Scientist: The target is a transglycosylase SLT domain protein from Gammaproteobacteria, possibly just one domain of it: MFYASTTFFKDCFNNAARDYQLDANLLLAIAYRESAFKPNAINYVSPSSYAIGLMQIHSQNFNELARFGITDQQLREESCLNVYTCAYYLAKFR

The starting binder is an antibody Fv: VH: EVQLVQSGAEVKKPGASVKVSCKASGYTFTRYDMHWVRQAPGQGLEWIGGILLSTNTTKYRQKFQGRVTMTADTSTSTVYMELSSLRSEDTAVYYCARGLDTGLFFFFVWEFAVWGQGTLVTVSS VL: DVQVTQSPSSLSASVGDRVTITCRSSQSVTDSDGNNYLSWYLHKPGKAPQLLIYEASNRASGVPDRFSGSGSGTDFTLTISSLQPEDFATYYCMQDDDSTATFGQGTKVEIK

Here is the predicted structure of the unmutated complex.
């Protein structure tokens, strides 16, 4: 059973793209490539190097995100937050 | 120009709930966080929790977990804090506060630079 | 939770005095990059709290330069170099190193 809706898909990506001045199609392409739009995806490179959720946020970022009040559990459970986190890092490094 | 305006004083009985509002103006509402801080008579400041307005992500201090709910209405730029199962110890002035503008948007900022005027909640039996 | 304790709990001072308030945390609130997760607030009766100092030593916008902050690790200090009549208030330190906010118990400054 899917818990994601077309409303979530549309709103989260469009809002994050608007807010970070990114192309919404770029964010959609990343979600498709990284997780096939599966919000619970976890992919391990090693026990200490892994990626979480819809946009596959890498564990190397978790200490910084904790300072922003964001836990790895939230990145797994809150897909809009996962999308915004990806958008933040794209905007920061571009 | 940045303002946070809170709802008026409330008198409640033990066991009831209270919902305090905080209306924001003068900035882009969804870019920032909002925190709630209270002060009981004769006591210090106590952080209750916060909410991210872009994603509705919440974080609550453990002692309030299960009794507090923070929500927002982006169409009115208003944040709400609801505290249930009220006790006499919950008598306090409740403040909303927004984080300092550091250029970090959409995440929690822990320097509380902008404050509402406060809302007195009195719980008496 | 990281606890913070202020000293003294209260003090009386004259206009023009140098006032020093200390804040001690139960564990370091300084990260490996040297960032200090400690701020100072002023609170007057009937008014909202006011941010004075953030990241231990940075003065917030509009705060007079007689207010300064210093310290790192577990020990932090707020200094008022020349106390003014409007500085009668309660002062709070606050830590946020554990992704929550914890205030000290406050220091009441009374003007003689």
């Amino acid at each position: 059973m899917f818990y994601a809706s077309t409303t979530f898909f549309k709103d989260c990506f469009n809002n994050a793209a608007r807010d970070y001045q990114l192309d919404a199609n770029l964010l959609l392409a990343i979600a498709y490539r990284e997780s096939a739009f599966k919000p619970n995806a976890i992919n391990y490179v090693s026990p200490s190097s892994y990626a979480i959720g819809l946009m596959q946020i890498h564990s190397q970022n978790f200490n910084e995100l904790a300072r922003f009040g964001i836990t790895d559990q939230q990145l797994r459970e809150e897909s809009c937050l996962n999308v915004y986190t990806c958008a933040y890092y794209l905007a920061k490094f571009r | 120009e940045v303002q946070l305006v809170q709802s008026g004083a409330e008198v409640k009985k033990p066991g009831a709930s209270v919902k305090v509002s905080c209306k924001a103006s003068g900035y882009t509402f969804t870019r920032y966080d909002m925190h709630w801080v209270r002060q009981a008579p004769g006591q210090g400041l106590e952080w209750i929790g916060g909410i991210l307005l872009s994603t509705n992500t919440t974080k609550y201090r453990q002692k309030f977990q299960g009794r507090v709910t923070m929500t927002a209405d982006t169409s009115t730029s208003t944040v709400y804090m609801e505290l249930s199962s009220l006790r006499s110890e919950d008598t306090a002035v409740y403040y909303c506060a927004r984080g300092l503008d550091t250029g970090l948007f959409f995440f929690f900022v822990w320097e509380f630079a902008v404050w509402g005027q406060g809302t007195l909640v009195t719980v008496s039996s | 939770d990281v606890q913070v304790t202020q000293s003294p709990s209260s003090l009386s001072a004259s206009v023009g005095d140098r006032v020093t308030i200390t804040c001690r945390s139960s564990q370091s609130v300084t990260d490996s990059d040297g960032n200090n997760y400690l701020s100072w607030y002023l609170h007057k009766p009937g008014k909202a709290p006011q941010l004075l100092i953030y990241e231990a030593s940075n003065r917030a916008s509009g705060v007079p330069d007689r207010f300064s902050g210093s310290g790192s690790g577990t020990d932090f200090t707020l200094t008022i170099s020349s106390l003014q009549p409007e500085d009668f208030a309660t002062y709070y330190c606050m830590q946020d190193d554990d992704s929550t906010a914890t205030f000290g118990q406050g220091t009441k400054v009374e003007i003689k």

Where does it sit?

Colleague: On a mostly helical surface that includes target Arg67, Phe68, Tyr84 and Tyr88. Binder residues are labelled heavy or light and numbered sequentially along each chain. All the structures and binding outcomes here are computed predictions, not measurements.

Scientist: The first round puts phenylalanine in place of heavy Trp110, which hydrogen-bonds to the backbone of target Arg67 and rests against Gly69. Can this variant out-bind the start?

Colleague: No, it is predicted to fall far short, with no reliable placement on the target. Phenylalanine lacks tryptophan's ring NH, so the missing hydrogen bond may matter.

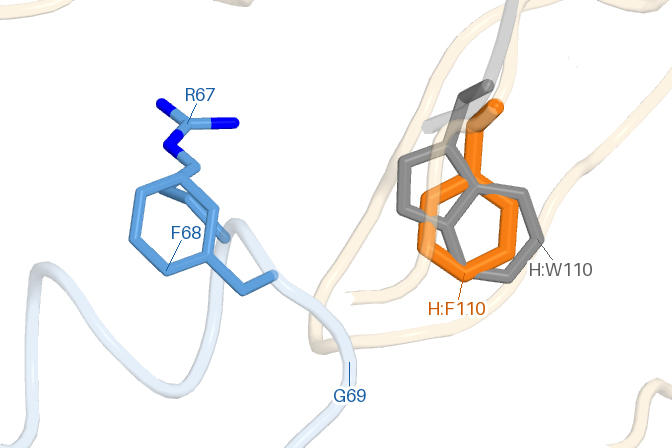
Phenylalanine (orange) in place of heavy Trp110 (gray), with target Arg67, Phe68 and Gly69 (blue). Here and below, any dashes link polar atoms that lie close in one sampled model; the text counts only contacts that most of the models share.

Scientist: Which direction does affinity move with serine in place of heavy Asp33, which has no consistent target contact?

Colleague: Sharply downward in the prediction, and the binding position becomes uncertain. Direct contacts don't explain that.

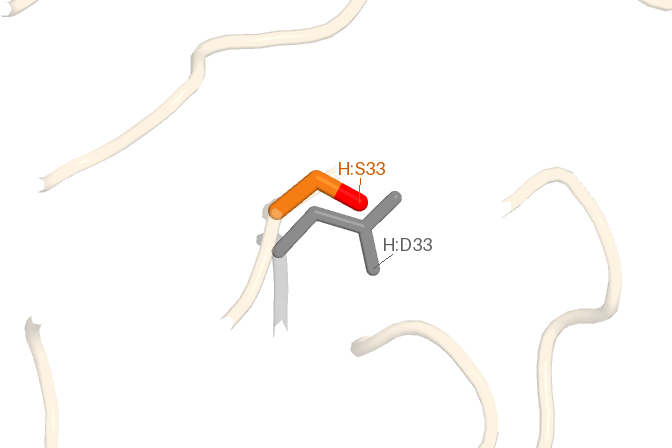
Serine in place of heavy Asp33, with no target residue close enough to show.

Scientist: Take isoleucine in place of heavy Leu52, which grazes target Ile70 and Leu81, plus leucine in place of light Asp97, which makes no lasting contact. Would I regret ordering that?

Colleague: Probably; predicted binding gets much worse, with no dependable complex. This round alone can't separate the two changes.

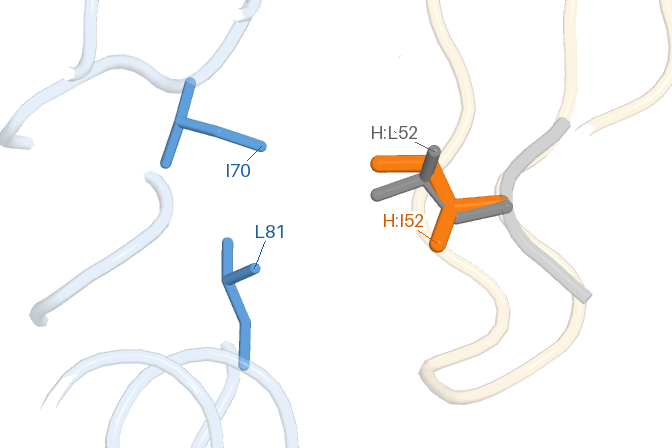
Isoleucine in place of heavy Leu52, near target Ile70 and Leu81.

Scientist: Does isoleucine in place of heavy Leu52, on its own, make a weaker binder?

Colleague: Yes, far weaker as modelled, again without a settled placement. That change alone is enough. Branching closer to the backbone may disturb the loop, even where target contact is slight.

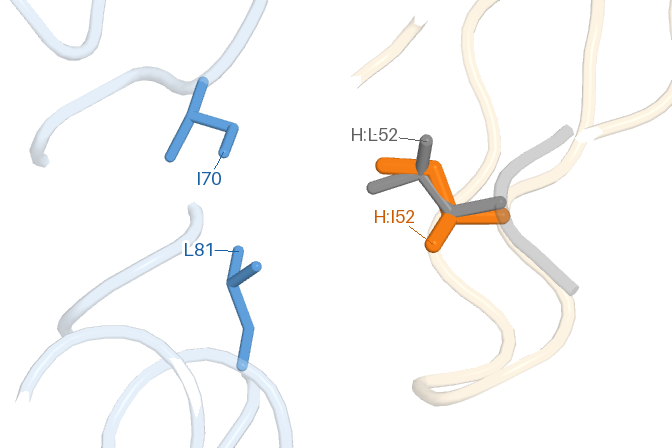
Isoleucine in place of heavy Leu52 as a single change, beside target Ile70 and Leu81.

Scientist: Heavy Ser54 lies against target Tyr84. Can methionine in its place out-bind the running best?

Colleague: No, the prediction is much poorer and the docking uncertain. The space beside that ring may be too tight for a long side chain.

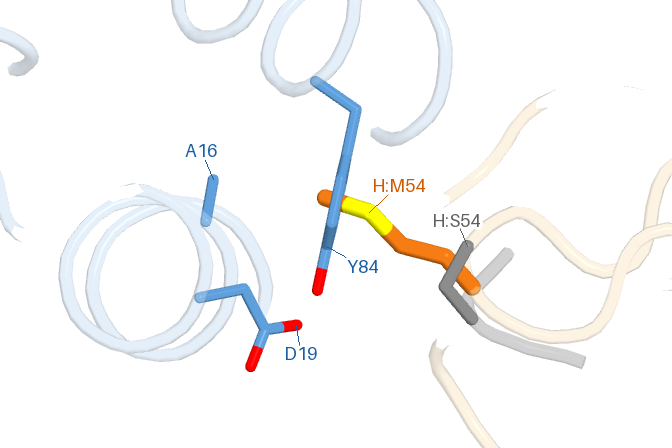
Methionine in place of heavy Ser54, overlaid on the earlier pose with target Ala16, Asp19 and Tyr84.

Scientist: Heavy Thr57 hydrogen-bonds to target Glu78. Which way does affinity go with methionine in its place?

Colleague: Far downward, as computed, with no trustworthy pose. Methionine has no hydroxyl to offer the carboxylate, a plausible cause.

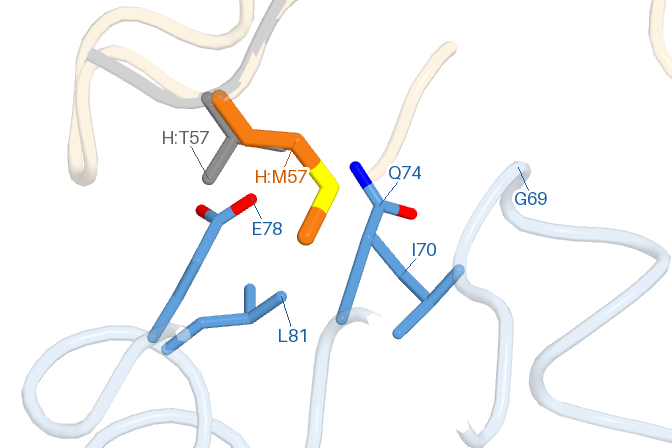
Methionine in place of heavy Thr57, overlaid on the earlier pose near target Gln74, Glu78 and Leu81.

Scientist: Next come glutamine in place of light Asp33, which lacks a stable contact, and isoleucine in place of light Ser99, which hydrogen-bonds to the backbone of target Ala66. Is that an order I'd regret?

Colleague: Probably; expected binding drops steeply and the complex is poorly defined. Isoleucine might crowd that backbone, or removing negative charge near target Arg67 might hurt. Neither change is isolated.

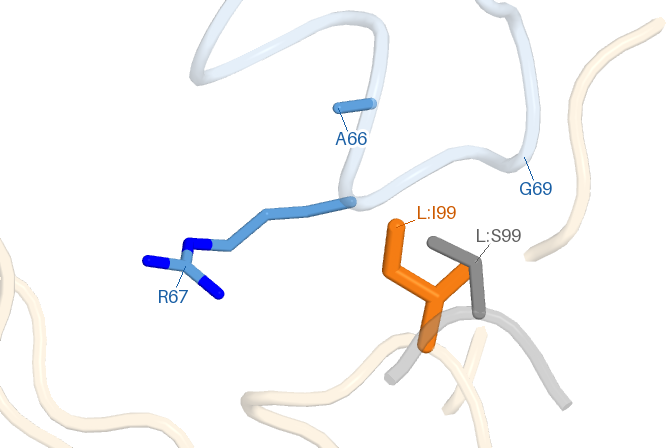
Isoleucine in place of light Ser99, with target Ala66, Arg67 and Gly69.

Scientist: Heavy Leu104 contacts target Phe68 and Tyr88, while heavy Phe106 contacts target Asp19, Tyr20 and Tyr84. Do methionine in place of Leu104 and valine in place of Phe106 weaken the binder?

Colleague: Yes, greatly, by the prediction. Methionine keeps target Phe68 and adds a backbone hydrogen bond to Tyr20, while valine keeps only Tyr84. Elsewhere, heavy Arg31 gains a salt bridge to target Asp19, heavy Thr55 reaches target Leu81, and heavy Thr58 makes a backbone hydrogen bond to target Gln74. New contacts evidently needn't mean a better fit, and the responsible change is unclear.

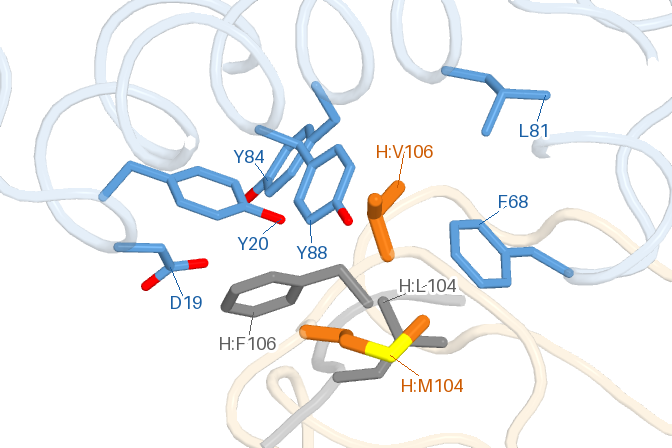
Methionine and valine in place of heavy Leu104 and Phe106, among target Tyr20, Phe68, Tyr84 and Tyr88.

Scientist: Heavy Leu100 has no regular contact with the target. Can methionine in its place out-bind the running best, still the starting design?

Colleague: Yes, it is predicted to, and it becomes the running best. Methionine makes no regular contact either, though heavy Thr58 gains a backbone hydrogen bond to target Gln74. The benefit may be indirect, through how the loops settle.

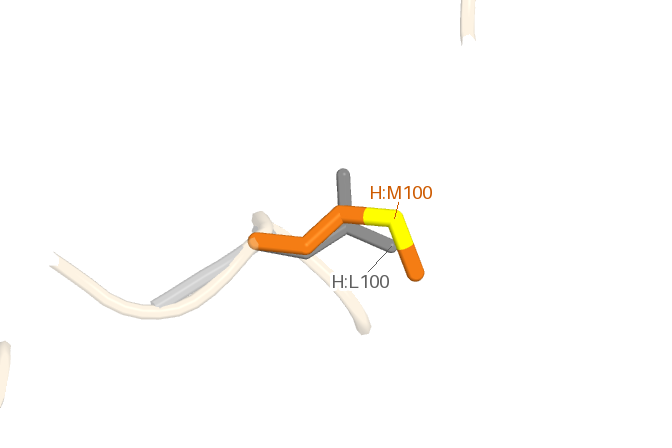
Methionine in place of heavy Leu100, with no target residue near enough to draw.

Scientist: Now it's asparagine in place of heavy Leu104, which meets target Phe68 and Tyr88, and valine in place of heavy Phe105, which brushes target Tyr20. Where does affinity move?

Colleague: A long way down in the prediction, with no convincing placement. Short, polar asparagine may cover those rings poorly, though valine could also distort the loop.

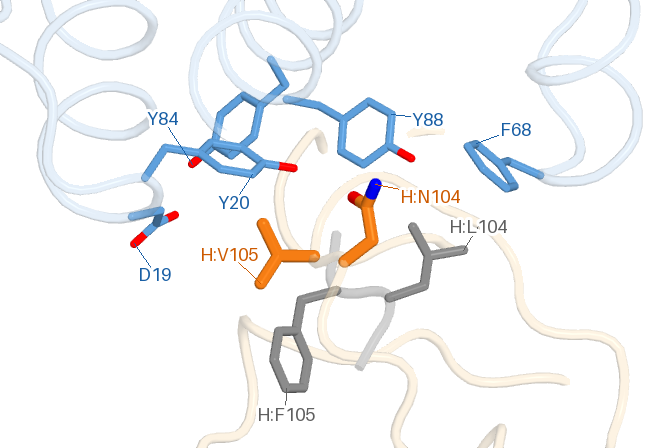
Asparagine and valine in place of heavy Leu104 and Phe105, overlaid on the earlier pose with target Tyr20, Phe68 and Tyr88.

Scientist: Heavy Thr55 sits against target Cys80 and Tyr84. Would I regret ordering valine in its place?

Colleague: Probably; modelled binding is far worse and the pose unreliable. Valine is nearly the same shape, which suggests threonine's hydroxyl matters, perhaps in organizing its own loop.

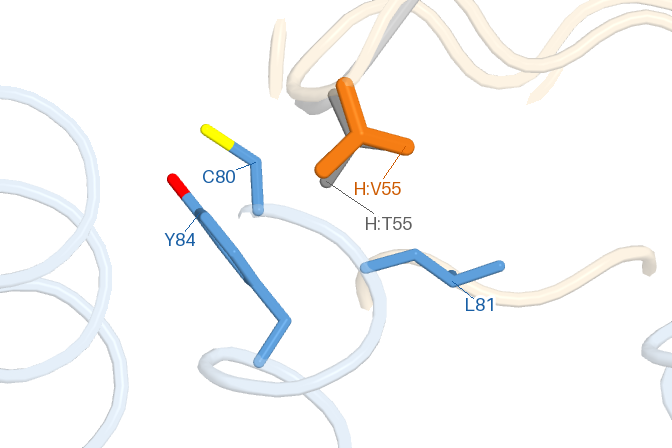
Valine in place of heavy Thr55, beside target Cys80, Leu81 and Tyr84.

Scientist: This round has threonine in place of heavy Phe106, which meets target Asp19, Tyr20 and Tyr84, and asparagine in place of heavy Phe107, which nestles among target Phe68, Ile70, Thr85 and Tyr88. It adds phenylalanine in place of light Tyr37, which leans on target Arg67. Is the binder weaker?

Colleague: Yes, it's predicted to be much weaker, with no clear binding position. Putting polar asparagine into a largely hydrophobic patch is a likely cost, but any of the three could contribute.

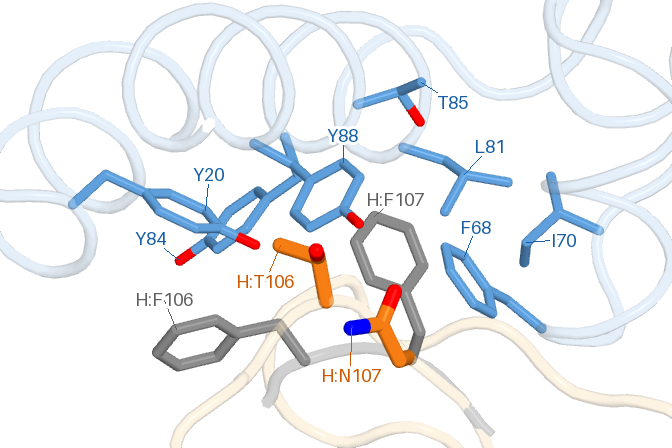
Threonine and asparagine in place of heavy Phe106 and Phe107, overlaid on the earlier pose with target Phe68, Ile70, Tyr84 and Tyr88.

Scientist: Consider arginine in place of heavy Leu104, against target Phe68 and Tyr88, with tyrosine in place of heavy Phe105, just reaching target Tyr20. Can that out-bind the running best?

Colleague: Yes, it can in the prediction, and both changes carry forward. The contacts stay much the same. Arginine's long chain and flat charged tip can lie against aromatic rings, and tyrosine may suit an exposed edge, but the contacts don't reveal which helps.

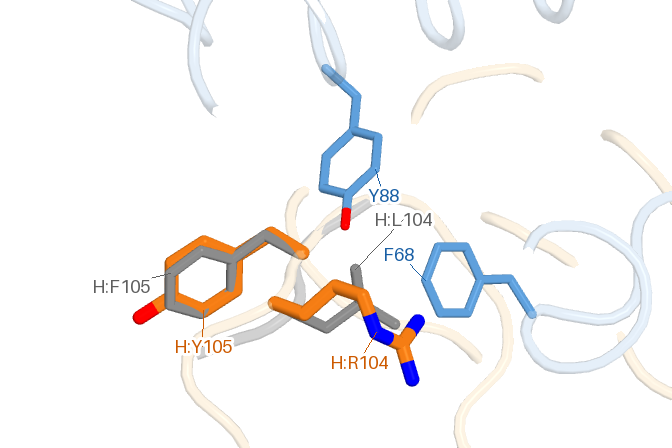
Arginine and tyrosine in place of heavy Leu104 and Phe105, with target Phe68 and Tyr88.

Scientist: Take isoleucine in place of heavy Asp101, which has no persistent contact; isoleucine in place of heavy Phe106, on target Asp19, Tyr20 and Tyr84; and glycine in place of light Ser99, hydrogen-bonded to target Ala66's backbone. Which direction does affinity take?

Colleague: Steeply downward, as computed. Heavy Ile101 still has no steady partner, heavy Ile106 meets target Tyr84, Thr85 and Tyr88, and light Gly99 only skims target Ala66, Arg67 and Gly69. Heavy Arg104 and Tyr105 engage target Tyr20, and heavy Phe107 reaches target Leu65. Like valine and threonine at heavy 106, isoleucine branches near the backbone and may strain the loop, though none is tested alone.

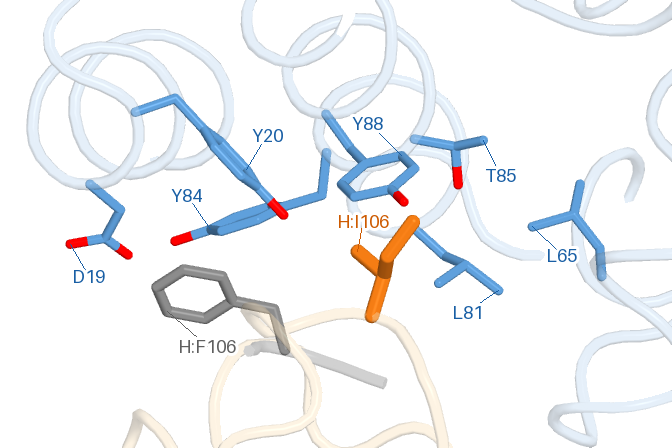
Isoleucine in place of heavy Phe106, with target Asp19, Tyr20, Tyr84, Thr85 and Tyr88.

Scientist: Next are tyrosine in place of heavy Thr57, the partner of target Glu78; tyrosine in place of heavy Arg104, on target Phe68 and Tyr88; and leucine in place of heavy Phe107, in that hydrophobic patch. Would I regret ordering them?

Colleague: Probably; predicted binding is much worse, and the binder shifts. Heavy Tyr57 meets target Gly69 and Thr71, heavy Tyr104 meets target Tyr20, Tyr88 and Lys92, and heavy Leu107 keeps only target Phe68 and Tyr88. Heavy Arg31 and Tyr105 gain polar links to target Asp19 and Tyr20, but heavy Ser54 and Thr55 leave the target's Cys80 and Tyr84 patch. The lost packing and Glu78 bond probably outweigh the gains.

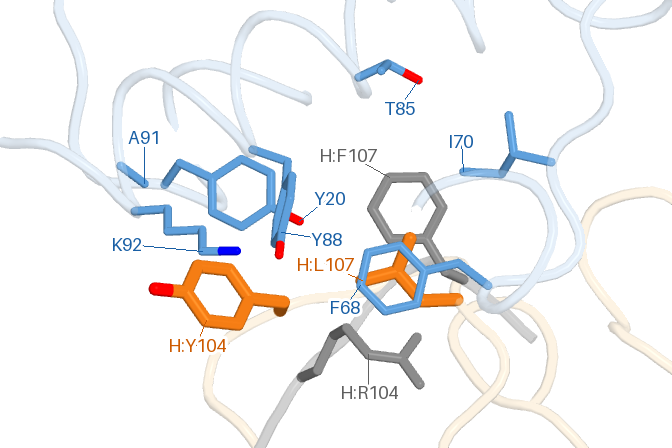
Tyrosine and leucine in place of heavy Arg104 and Phe107, with target Tyr20, Phe68, Tyr88 and Lys92.

Scientist: Now glycine in place of heavy Phe106, on target Asp19, Tyr20 and Tyr84; leucine in place of light Thr30, with no consistent contact; and glycine in place of light Ser99, the partner of target Ala66. Do they make a weaker binder?

Colleague: No, a stronger one as modelled, and all three carry forward. Heavy Gly106 grazes target Leu81 and Tyr84, light Gly99 brushes target Ala66, Arg67 and Gly69, and light Leu30 finds no lasting partner. Heavy Arg31 gains packing and a salt bridge with target Asp19, despite nearing the positive target Arg18. Glycine may free the loop to settle better, but that bridge also appears in poorer variants, and no single change can take credit.

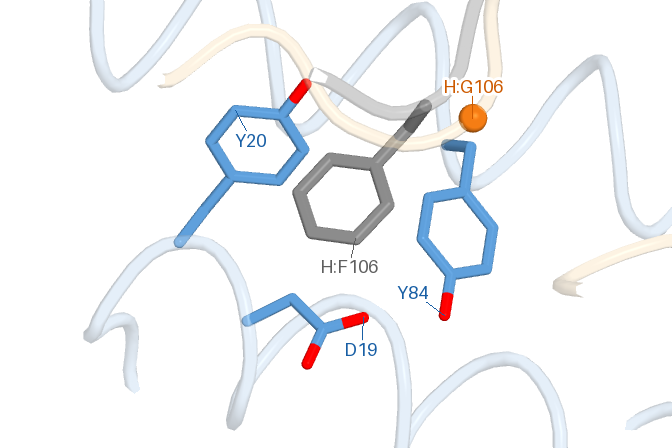
Glycine in place of heavy Phe106, near target Asp19, Tyr20 and Tyr84.

Scientist: Heavy Lys59 rests on target Gly69. Heavy Tyr105 lies against target Asp19 and Tyr20, and heavy Phe108 against target Phe68, Gly69 and Ile70. Can leucine in place of Lys59, with methionine in place of both aromatics, out-bind the running best?

Colleague: No, it's expected to fall far short. Those contacts and the backbone hydrogen bonds to target Tyr20 and Phe68 survive, except that heavy Met108 loses target Ile70. That explains little; flexible methionines may hold the loop less firmly than rings, or lysine's charge may matter.

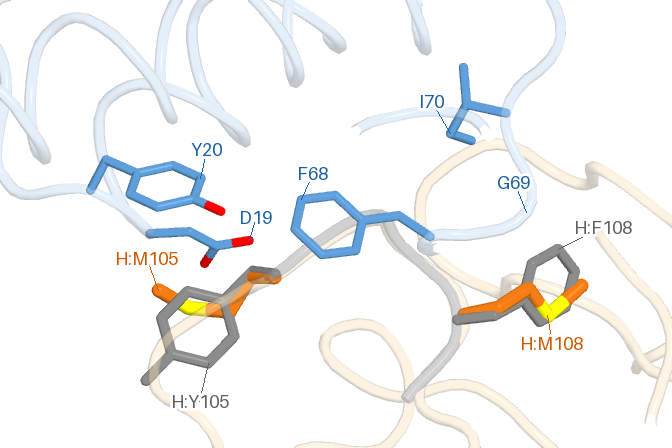
Methionines in place of heavy Tyr105 and Phe108, with target Asp19, Tyr20, Phe68, Gly69 and Ile70.

Scientist: Where does affinity move with phenylalanine in place of heavy Lys59, on target Gly69, and glutamine in place of heavy Gly106, just touching target Leu81 and Tyr84?

Colleague: Far downward in the prediction, and the binder sits differently. Heavy Phe59 meets target Tyr32, Arg33 and Ala36, while heavy Gln106 skims target Ser5 and Phe9. Added bulk at either position may no longer fit the original site.

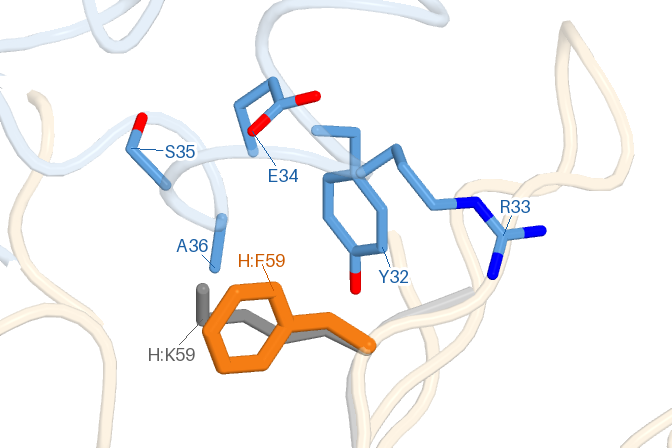
Phenylalanine in place of heavy Lys59, with the earlier binder overlaid on the new pose near target Tyr32, Arg33 and Ala36.

Scientist: Which design is best overall?

Colleague: The one with heavy Met100, Arg104, Tyr105 and Gly106, plus light Leu30 and Gly99. It is predicted to bind far better than the start, with a confidently modelled interface: VH: EVQLVQSGAEVKKPGASVKVSCKASGYTFTRYDMHWVRQAPGQGLEWIGGILLSTNTTKYRQKFQGRVTMTADTSTSTVYMELSSLRSEDTAVYYCARGMDTGRYGFFVWEFAVWGQGTLVTVSS VL: DVQVTQSPSSLSASVGDRVTITCRSSQSVLDSDGNNYLSWYLHKPGKAPQLLIYEASNRASGVPDRFSGSGSGTDFTLTISSLQPEDFATYYCMQDDDGTATFGQGTKVEIK

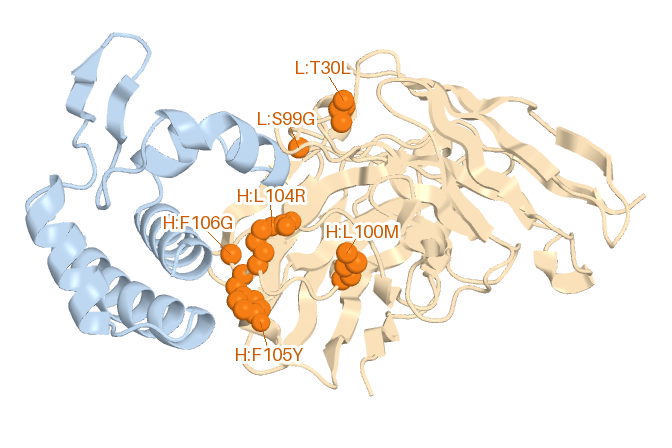
The final complex, with the target pale blue, the binder pale orange and side chains that differ from the start as orange spheres.

Scientist: So what does this target want from a binder?

Colleague: The predictions favor an aromatic core: heavy Phe107 among target Leu65, Phe68, Ile70, Thr85 and Tyr88, heavy Phe108 pairing backbones with target Phe68, and heavy Trp110 hydrogen-bonding to target Arg67's backbone. Long heavy Arg104 and aromatic Tyr105 flank it.

They also favor small hydroxyl side chains at heavy 54, 55 and 57, facing target Tyr84, Cys80 and Glu78. Complementary charges finish the interface: heavy Arg31 pairs with target Asp19, and light Asp31 and Asp33 with target Arg67, which light Tyr37 also hydrogen-bonds.

Glycine suits heavy 106 and light 99 in this combination. The predictions argue against branching near the backbone there or at heavy 52, against shrinking the core's aromatics, and against assuming a residue like heavy Asp33 is dispensable because it lacks target contact.